The site on this Uma2 family endonuclease from Lachnospiraceae poses a mixed chemical problem. Its helices and strands offer greasy side chains, but lysine and arginine lie among them and a neighbouring loop carries glutamates. An antibody Fv has to cover the nonpolar surface without burying a charge that has no partner.

Target sequence: MGEGIYWQIVRRNIKGAPDFVLEVISPGTSKRDYVFKLQKYANAGVREYWIVAPYQKRVLVYFFESETEPAIYPIDADIPVHIMEGKLTIRMAYAAKWLE

Starting Fv: VH: EVQLVESGGGLVQPGGSLRLSCAASGFDIDDLDMHWVRQAPGKGLEWVASIDPSDGYTSYADSVKGRFTISADTSKNTAYLQMNSLRAEDTAVYYCAREDDDGLLFLVYQAFAYWGQGTLVTVSS VL: DIQMTQSPSSLSASVGDRVTITCRASQSIFVFLAWYQQKPGKAPKLLIYSTSRLQSGVPSRFSGSRSGTDFTLTISSLQPEDFATYYCQQYQGSPFTFGQGTKVEIK

Folding the sequences together gives this model.
């Protein structure tokens, strides 16, 4: 698994957009490109958006409905998917090994 | 401690040129975007130019495009603003500013957390 | 280009008053809005970033909020040191435009 959308769609909202998007980015992703994606997903009604940055060794988690800042995790953290209400936690330590 | 010190301002005639310097200390400028913001006497703040020193990407306000050039010399830890074809409306205090150092939010632009004290440029015939 | 329309241009208030300043973006900027304070003869000082996050060392009487493209800076109980000019700024991307400023004066 390299760059690209890794997981999406837990449930559909009224706009037809997925509730959850997880995206893996490359080291060459520019701020200009990323800011555009943030606005696109927020405007489309995505509720939770994860950015996995293997090169920078971080995961940024946006909660578009409630938070102005992303939650930031080490790349190897166990991270709960907030909209799954405790039913899903992604263990990034295992996932990060495959996202080089 | 982060410090930014501007220099190079002064009195110049219309059509003239000046180069402003922003000497940085307490951080390496190759890590963070640097900005120039100006303020005409009695007026508000106007963004002028930005540079990402790590890859050299630059951007400019329309009012200065083609006349001003931002650059950085990472070996001197200094950003520059070369101002050519100066006009009376370029009269202002010029500040350099650095975005906030939040290495955890590396994918987005940051607010301008650190500012120098400014250098005055007066363009008068 | 994203225009930032700030209001009011000036206001008079007394120590202890609740002060509200607004800033409207001409298009979506998500949460990428900052508030700055500037006193005469000094450089601007960052107060709030990401709409509502207080910069280190900024008193908790300052707060920020958003409704769509409308942004608000609130000072819950104005102090003598808060008389200054306040600017909003979008930093989603260049051009990194500022609002026109709001001068807060002692009544």
């Amino acid at each position: 698994m390299g760059e690209g959308i890794y997981w999406q769609i837990v449930r559909r909202n009224i706009k037809g957009a997925p509730d959850f998007v997880l995206e893996v980015i490359s080291p060459g992703t520019s701020k200009r490109d990323y800011v555009f994606k943030l606005q696109k997903y927020a405007n489309a009604g995505v509720r939770e958006y994860w950015i996995v940055a293997p090169y920078q060794k971080r995961v940024l988690v946006y909660f578009f409905e409630s938070e102005t800042e992303p939650a930031i995790y080490p790349i190897d953290a166990d991270i709960p998917v907030h909209i799954m209400e405790g039913k899903l936690t992604i263990r990034m330590a295992y996932a990060a090994k495959w996202l080089e | 401690e982060v410090q930014l010190v501007e220099s190079g301002g002064g009195l110049v005639q219309p059509g003239g040129s000046l180069r402003l310097s922003c000497a940085a200390s307490g951080f390496d400028i190759d890590d963070l975007d640097m900005h120039w913001v100006r303020q005409a006497p009695g007026k508000g703040l106007e963004w002028v130019a930005s540079i990402d020193p790590s890859d050299g990407y630059t951007s400019y306000a329309d009012s200065v495009k083609g006349r001003f050039t931002i650059s950085a010399d990472t070996s001197k830890n200094t950003a520059y603003l070369q101002m050519n074809s100066l006009r009376a409306e370029d009269t202002a205090v010029y500040y350099c500013a650095r975005e906030d150092d939040d290495g955890l939010l590396f994918l987005v632009y940051q607010a301008f957390a650190y500012w120098g004290q400014g250098t005055l440029v007066t363009v008068s015939s | 280009d994203i225009q930032m329309t700030q209001s009011p241009s000036s206001l008079s208030a007394s120590v202890g008053d609740r002060v509200t300043i607004t800033c409207r973006a001409s298009q979506s900027i998500f949460v990428f809005l900052a508030w700055y304070q500037q006193k005469p003869g000094k450089a601007p000082k960052l107060l709030i970033y990401s709409t509502s996050r207080l910069q280190s060392g900024v008193p908790s009487r300052f707060s920020g909020s958003r409704s769509g493209t409308d942004f608000t800076l609130t000072i819950s109980s104005l102090q003598p040191e808060d008389f200054a000019t306040y600017y909003c700024q979008q930093y989603q991307g260049s051009p990194f435009t500022f609002g026109q400023g709001t001068k807060v004066e002692i009544k």

All structures and binding changes here are computed predictions, not measurements. Numbering runs sequentially along each chain, not by an antibody scheme. Binder residues are marked VH or VL, and unmarked residues are the target's. Each step is made on, and compared with, the best design so far.

VL Val31 rests on Thr68, and VL Phe32 on Leu38. Is VL V31T/F32L predicted to give the target a stronger partner? No, a weaker one. No reliable pose emerges, so the new contacts are unknown. Both edits reduce nonpolar surface in CDR-L1, which may be the cost.

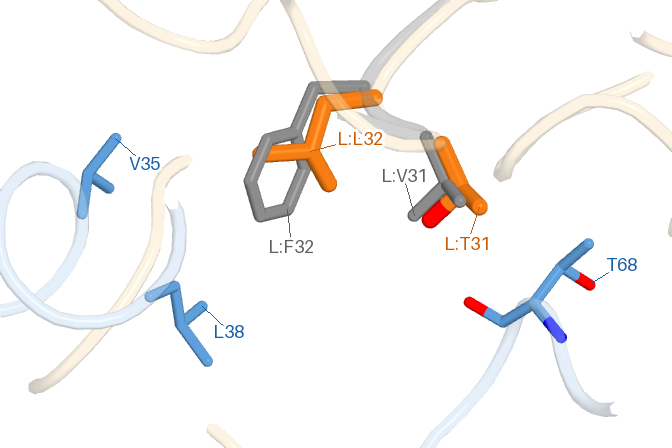
VL V31T/F32L is laid onto the earlier pose near Val35, Leu38 and Thr68, with old side chains gray, new ones orange and target residues blue. Dashes in these pictures mark polar contacts in a single prediction; some don't hold up in repeat predictions, and the text doesn't count them.

VH Asp33 forms a salt bridge with Lys31, while VL Phe32 covers Leu38. Is VH D33P/VL F32L likely to strengthen binding? No, it probably weakens it. The pose is again uncertain. Proline cannot pair with a charge, but the recurring VL edit could equally be responsible.

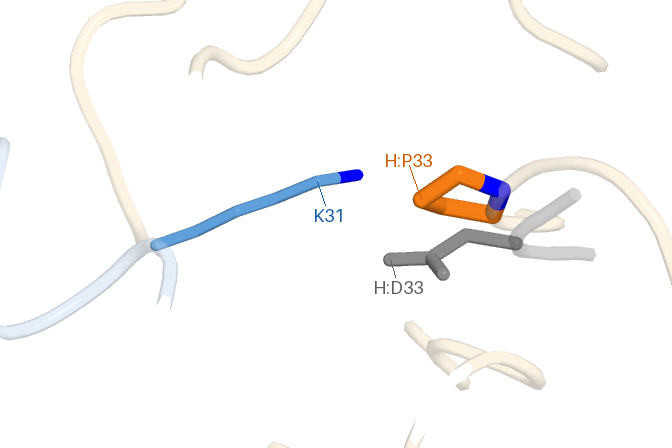
VH D33P is shown beside Lys31.

VH Tyr57 lies against Arg32, and framework residue VL Tyr49 grazes Glu69. Would you expect VH Y57T/VL Y49W to help the binder engage? No, it should hinder engagement. With no dependable pose, one can only infer that threonine misses the ring's broad contact with arginine, or that tryptophan crowds its surroundings.

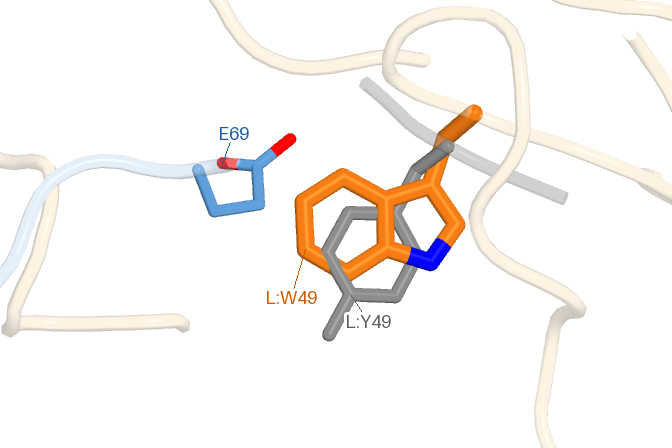
VL Y49W is shown beside Glu69.

VH Y57A/VL V31I replaces the tyrosine against Arg32 and the valine against Thr68. Would it tighten the modelled grip? No, it weakens it. The binder cannot be placed with confidence. Losing the tyrosine ring is a plausible cause, though isoleucine's effect is not separable.

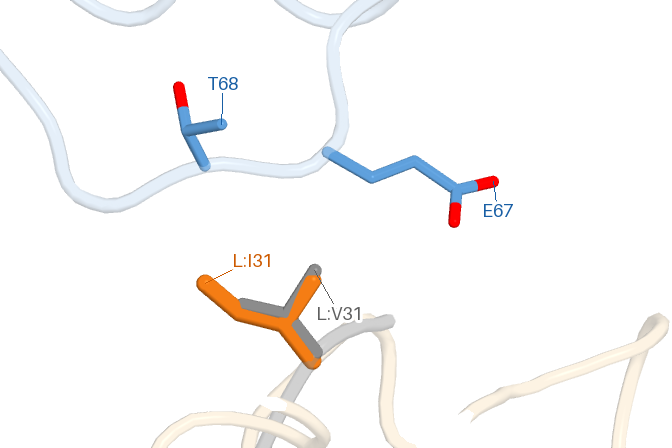
VL V31I is shown with Glu67 and Thr68.

VH Leu107 sits against Ile25, Tyr34 and Ile51, and VL Val31 against Thr68. Does VH L107T/VL V31F make a stronger predicted partner? Yes, a far stronger one, and both edits are carried forward. VH Thr107 only brushes its pocket, while VL Phe31 spreads over Tyr62, Thr68, Glu69 and Pro70. Elsewhere, VH Asp52 pairs with Arg32 and VL Ser28 hydrogen-bonds to Glu67. The ring plausibly fills space that valine cannot reach, but threonine may also relieve crowding.

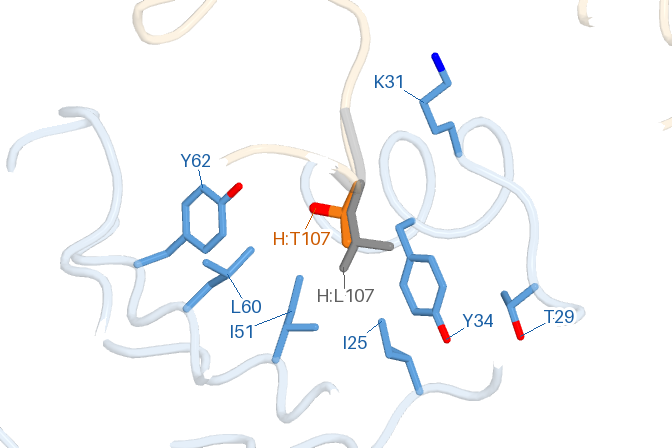
VH L107T is shown among Ile25, Tyr34, Ile51, Leu60 and Tyr62.

VH Tyr109 now touches Val35, and VL Phe31 covers Tyr62 and Thr68 to Pro70. Is VH Y109I/VL F31L likely to strengthen binding? No, it probably weakens it greatly. No trustworthy pose remains. Both edits swap a flat ring for a branched chain, suggesting that greasiness alone is not enough at one or both positions.

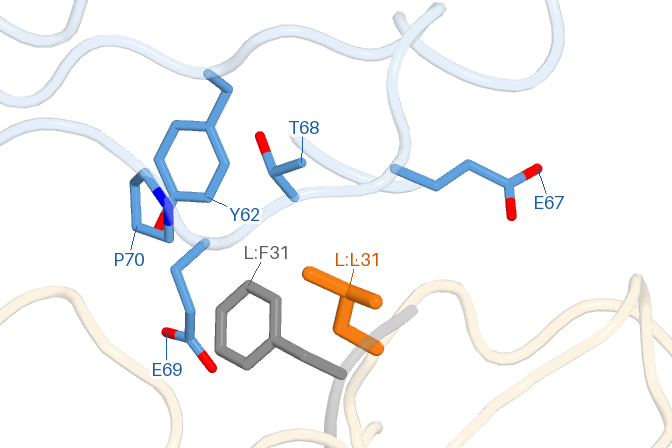
VL F31L is shown with Tyr62 and Glu67 to Pro70.

VH Tyr57 leans on Arg32, and VH Phe106 nestles among Ile25, Ala53, Gln56 and Leu60. Would you expect VH Y57Q/F106N to aid engagement? No, it should hinder it. VH Gln57 hydrogen-bonds to Arg32, but VH Asp52 and VH Asp55 lose their salt bridges to it. VH Asn106 moves to Lys31, perhaps because a small amide suits the largely nonpolar pocket poorly.

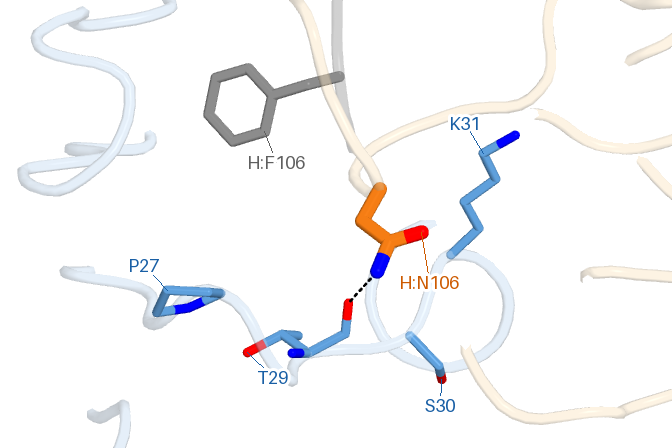
VH F106N is shown near Thr29, Ser30 and Lys31, with the old binder laid onto the new pose.

VL Ser28 hydrogen-bonds to Glu67, and VL Arg53 forms a salt bridge with Glu69. Would VL S28E/R53Q firm up the computed grip? No, it loosens it. VL Glu28 merely skims Gln39, and VL Gln53 touches Glu69 without a charge pair. Both edits make the binder more negative, which probably disfavors it beside this acidic loop.

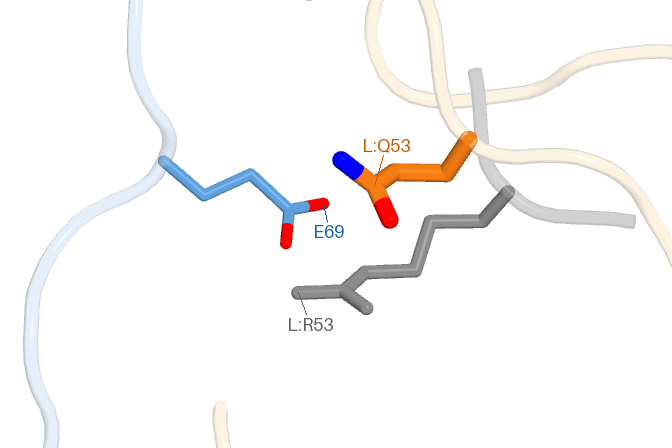
VL R53Q is shown beside Glu69.

VH Phe106 occupies the pocket by Ala53 and Leu60, while VH Thr107 lightly touches Tyr34 and its neighbours. Is VH F106L/T107S predicted to be a stronger partner? No, a weaker one. VH Leu106 meets Gln56, Arg58 and Leu60 but not Ile25 or Ala53, and VH Ser107 settles against Tyr34. The smaller pair may leave the pocket underfilled.

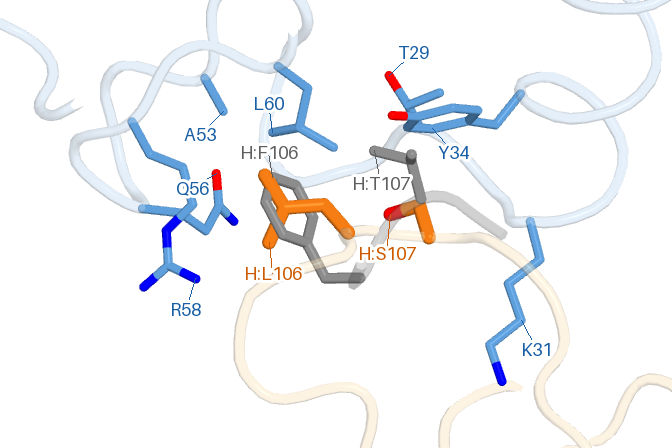
VH F106L/T107S is shown with Tyr34, Ala53, Gln56, Arg58 and Leu60.

VH Leu104 contacts Ile72, and VH Leu105 contacts Pro70. Is VH L104F/L105P likely to improve binding? No, it probably weakens it sharply. VH Phe104 reaches Leu60 as well as Ile72, but VH Pro105 holds no lasting contact, and VL Phe31 slips off Tyr62. Proline may both remove a useful side chain and reshape CDR-H3.

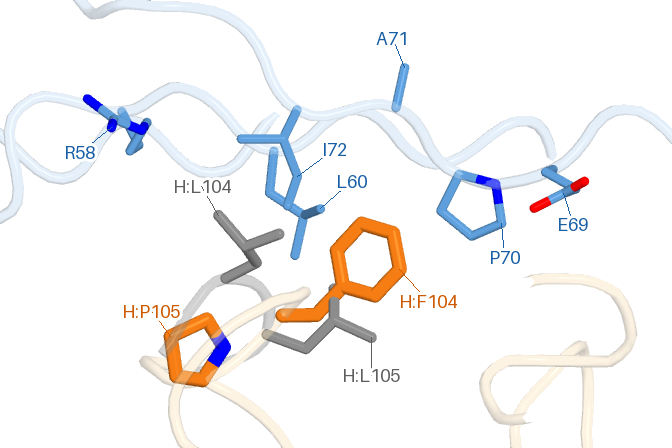
VH L104F/L105P is shown with Leu60, Pro70 and Ile72.

VL Phe31 spans Tyr62 and Thr68 to Pro70, whereas VL Ser94 has no steady contact. Would you expect VL F31V/S94Y to help engagement? No, it should hinder it. VL Val31 touches only Glu67, and VL Tyr94 just reaches Arg32. With VH Thr107 still present, this hints that the ring at VL position 31 matters in its own right.

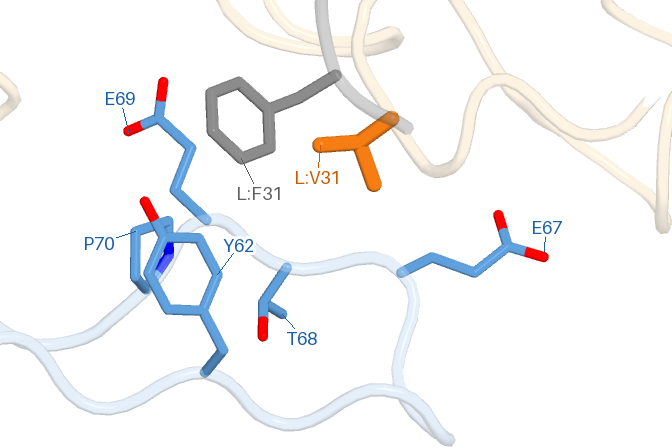
VL F31V is shown with Tyr62 and Glu67 to Pro70.

VL Ser28 and VL Ser50 hydrogen-bond to Glu67 and Glu69, respectively. Would VL S28I/S50P strengthen the predicted grip? No, it stays roughly where it was, and the edits are not kept. VL Ile28 finds no steady partner, while VL Pro50 still lies against Glu69. The lost hydrogen bonds may be worth little, or new CDR-H3 contacts with Tyr34, Arg58 and Leu60 may offset them.

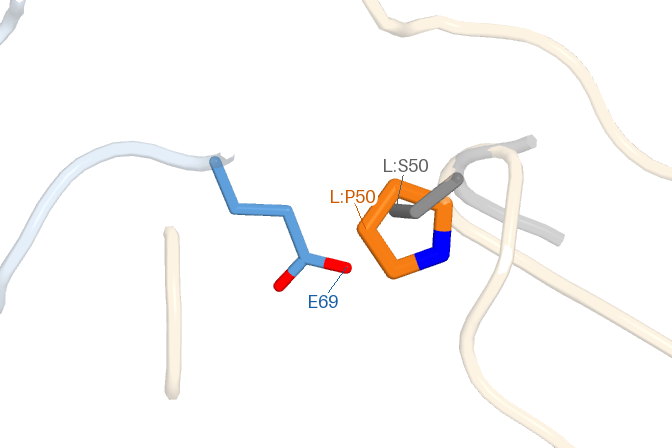
VL S50P is shown beside Glu69.

VH Phe106 fills the pocket by Ala53, and VL Phe31 lies across Tyr62 and the acidic loop. Does VH F106T/VL F31L give a stronger partner in the model? No, a much weaker one. VH Thr106 only grazes Lys31, and VL Leu31 retains just Glu69. Smaller side chains seem unable to cover either patch.

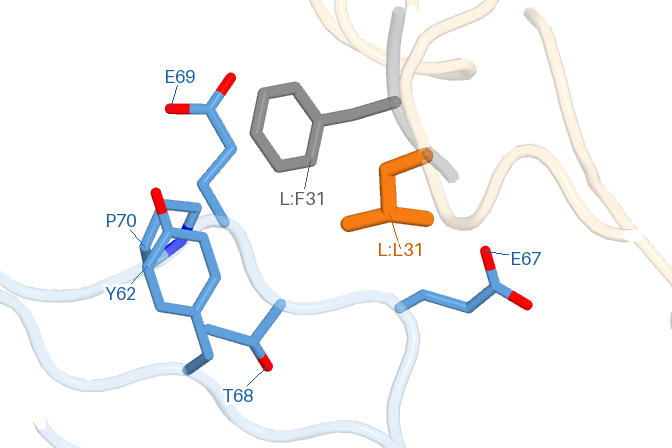
VL F31L is shown against Tyr62 and Glu67 to Pro70.

VH Asp100 has no steady target contact, and VL Gln92 touches and hydrogen-bonds to Gln39. Is VH D100Q/VL Q92L likely to strengthen binding? Yes, likely, and both edits are carried forward. VH Gln100 still contacts nothing consistently, while VL Leu92 lies against Val35 and Gln39. Nonpolar cover for this helix may be worth more than the hydrogen bond, although removing the VH charge could contribute indirectly.

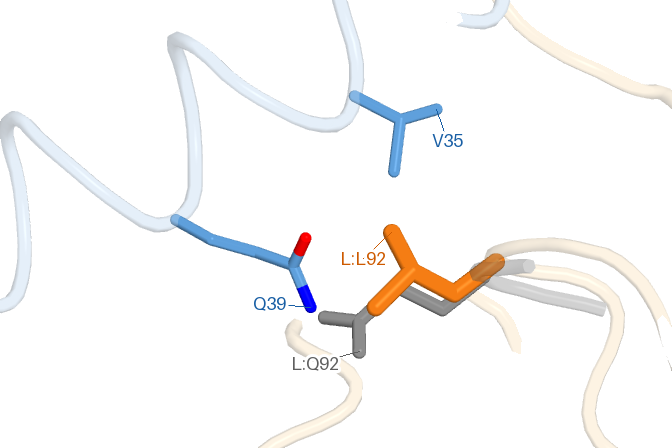
VL Q92L is shown with Val35 and Gln39.

VL Phe30 touches Leu38, Gln39, Ala42, Phe64 and Glu67, and VL Phe32 touches Leu38. Would you expect VL F30L/F32W to aid engagement? No, it should hinder it. VL Trp32 adds Tyr62, but VL Leu30 keeps only Phe64, and VL Arg66 loses its salt bridge to Glu67. Leucine appears too small to span helix and loop.

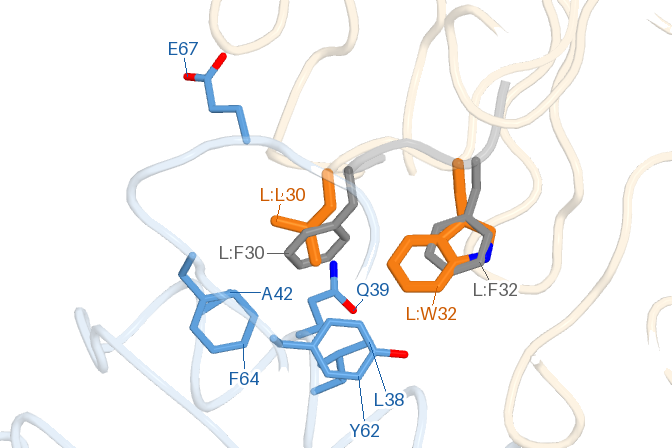
VL F30L/F32W is shown with Leu38, Gln39, Ala42, Tyr62, Phe64 and Glu67.

VH Leu105 covers Pro70 and Ile72, and VL Arg53 pairs with Glu69. Would VH L105G/VL R53Q strengthen the modelled grip? No, it weakens it greatly. VH Gly105 makes a backbone hydrogen bond to Lys31 instead, and VL Gln53 trades the salt bridge for a hydrogen bond. Glycine, like proline earlier, probably costs both nonpolar contact and loop shape, here compounded by the lost charge.

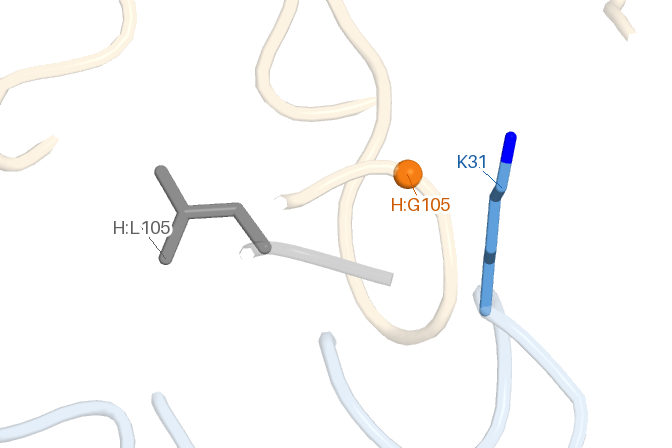
VH L105G is shown near Lys31, with the old binder laid onto the new pose.

VH Val108 lightly touches Lys31, Leu38 and Tyr62, and VH Ala111 has no steady contact. Is VH V108T/A111P predicted to make a stronger partner? No, an equivalent one, so it is not adopted. VH Thr108 keeps the same faint contacts and VH Pro111 gains none. Threonine matches valine's shape, and neither position seems to bear much load.

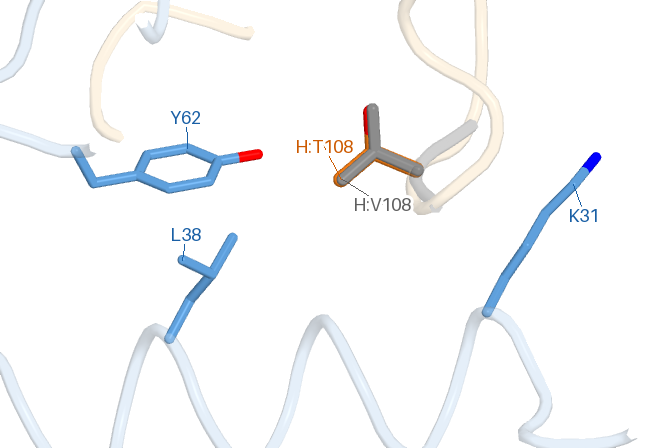
VH V108T is shown with Lys31, Leu38 and Tyr62.

VL Phe30 stretches from Leu38 and Ala42 to Phe64 and Glu67, while VL Arg53 pairs with Glu69. Is VL F30R/R53N likely to strengthen binding? No, it probably weakens it. VL Arg30 touches Gln39 and forms a salt bridge with Glu67, but leaves the nonpolar patch. VL Asn53 only hydrogen-bonds to Glu69. The new charge pair apparently cannot repay the loss of both the ring and the old pair.

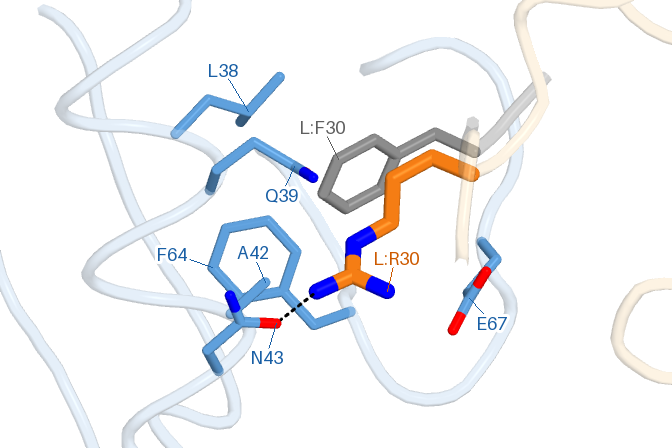
VL F30R is shown with Leu38, Gln39, Ala42, Phe64 and Glu67.

The best design overall carries VH D100Q/L107T and VL V31F/Q92L. Its predicted binding is far better than the starting design's, and its modelled interface is moderately confident.

Final Fv: VH: EVQLVESGGGLVQPGGSLRLSCAASGFDIDDLDMHWVRQAPGKGLEWVASIDPSDGYTSYADSVKGRFTISADTSKNTAYLQMNSLRAEDTAVYYCAREQDDGLLFTVYQAFAYWGQGTLVTVSS VL: DIQMTQSPSSLSASVGDRVTITCRASQSIFFFLAWYQQKPGKAPKLLIYSTSRLQSGVPSRFSGSRSGTDFTLTISSLQPEDFATYYCQQYLGSPFTFGQGTKVEIK

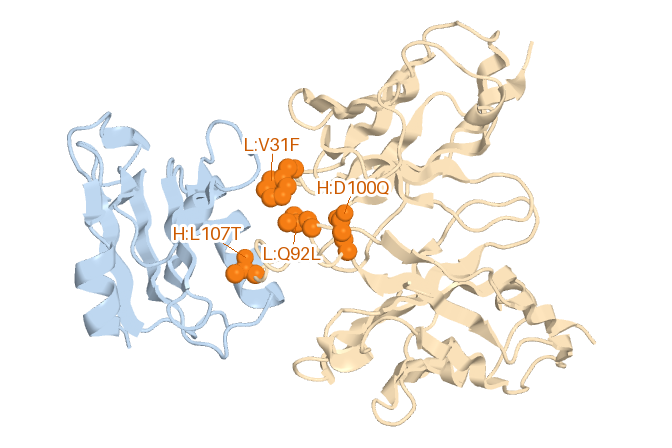
The final complex shows the target in pale blue, the binder in pale orange and the side chains that differ from the start as orange spheres.

Because the edits come in pairs, what this target wants from any one position remains an inference. The predictions favor aromatic rings at VL Phe30, between Leu38 and Phe64, at VL Phe31, over Tyr62 and Pro70, and at VH Phe106, by Ala53 and Leu60. They also support keeping VL Phe32 on Leu38, VH Tyr57 on Arg32 and VH Tyr109 on Lys31 and Val35. Leucine suits VH position 105, against Pro70 and Ile72, and VL position 92, against Val35, while VH position 107 accommodates a compact threonine.

Around this core, the predictions favor matched charges: VH Asp33 and VH Glu99 for Lys31, VH Asp55 for Arg32, VL Arg53 for Glu69 and VL Arg66 for Glu67. VL positions 28 and 50 and VH positions 108 and 111 look more tolerant. The changes to avoid are shrinking the central rings, putting glycine or proline at VH position 105, and making the binder more negative beside the acidic loop.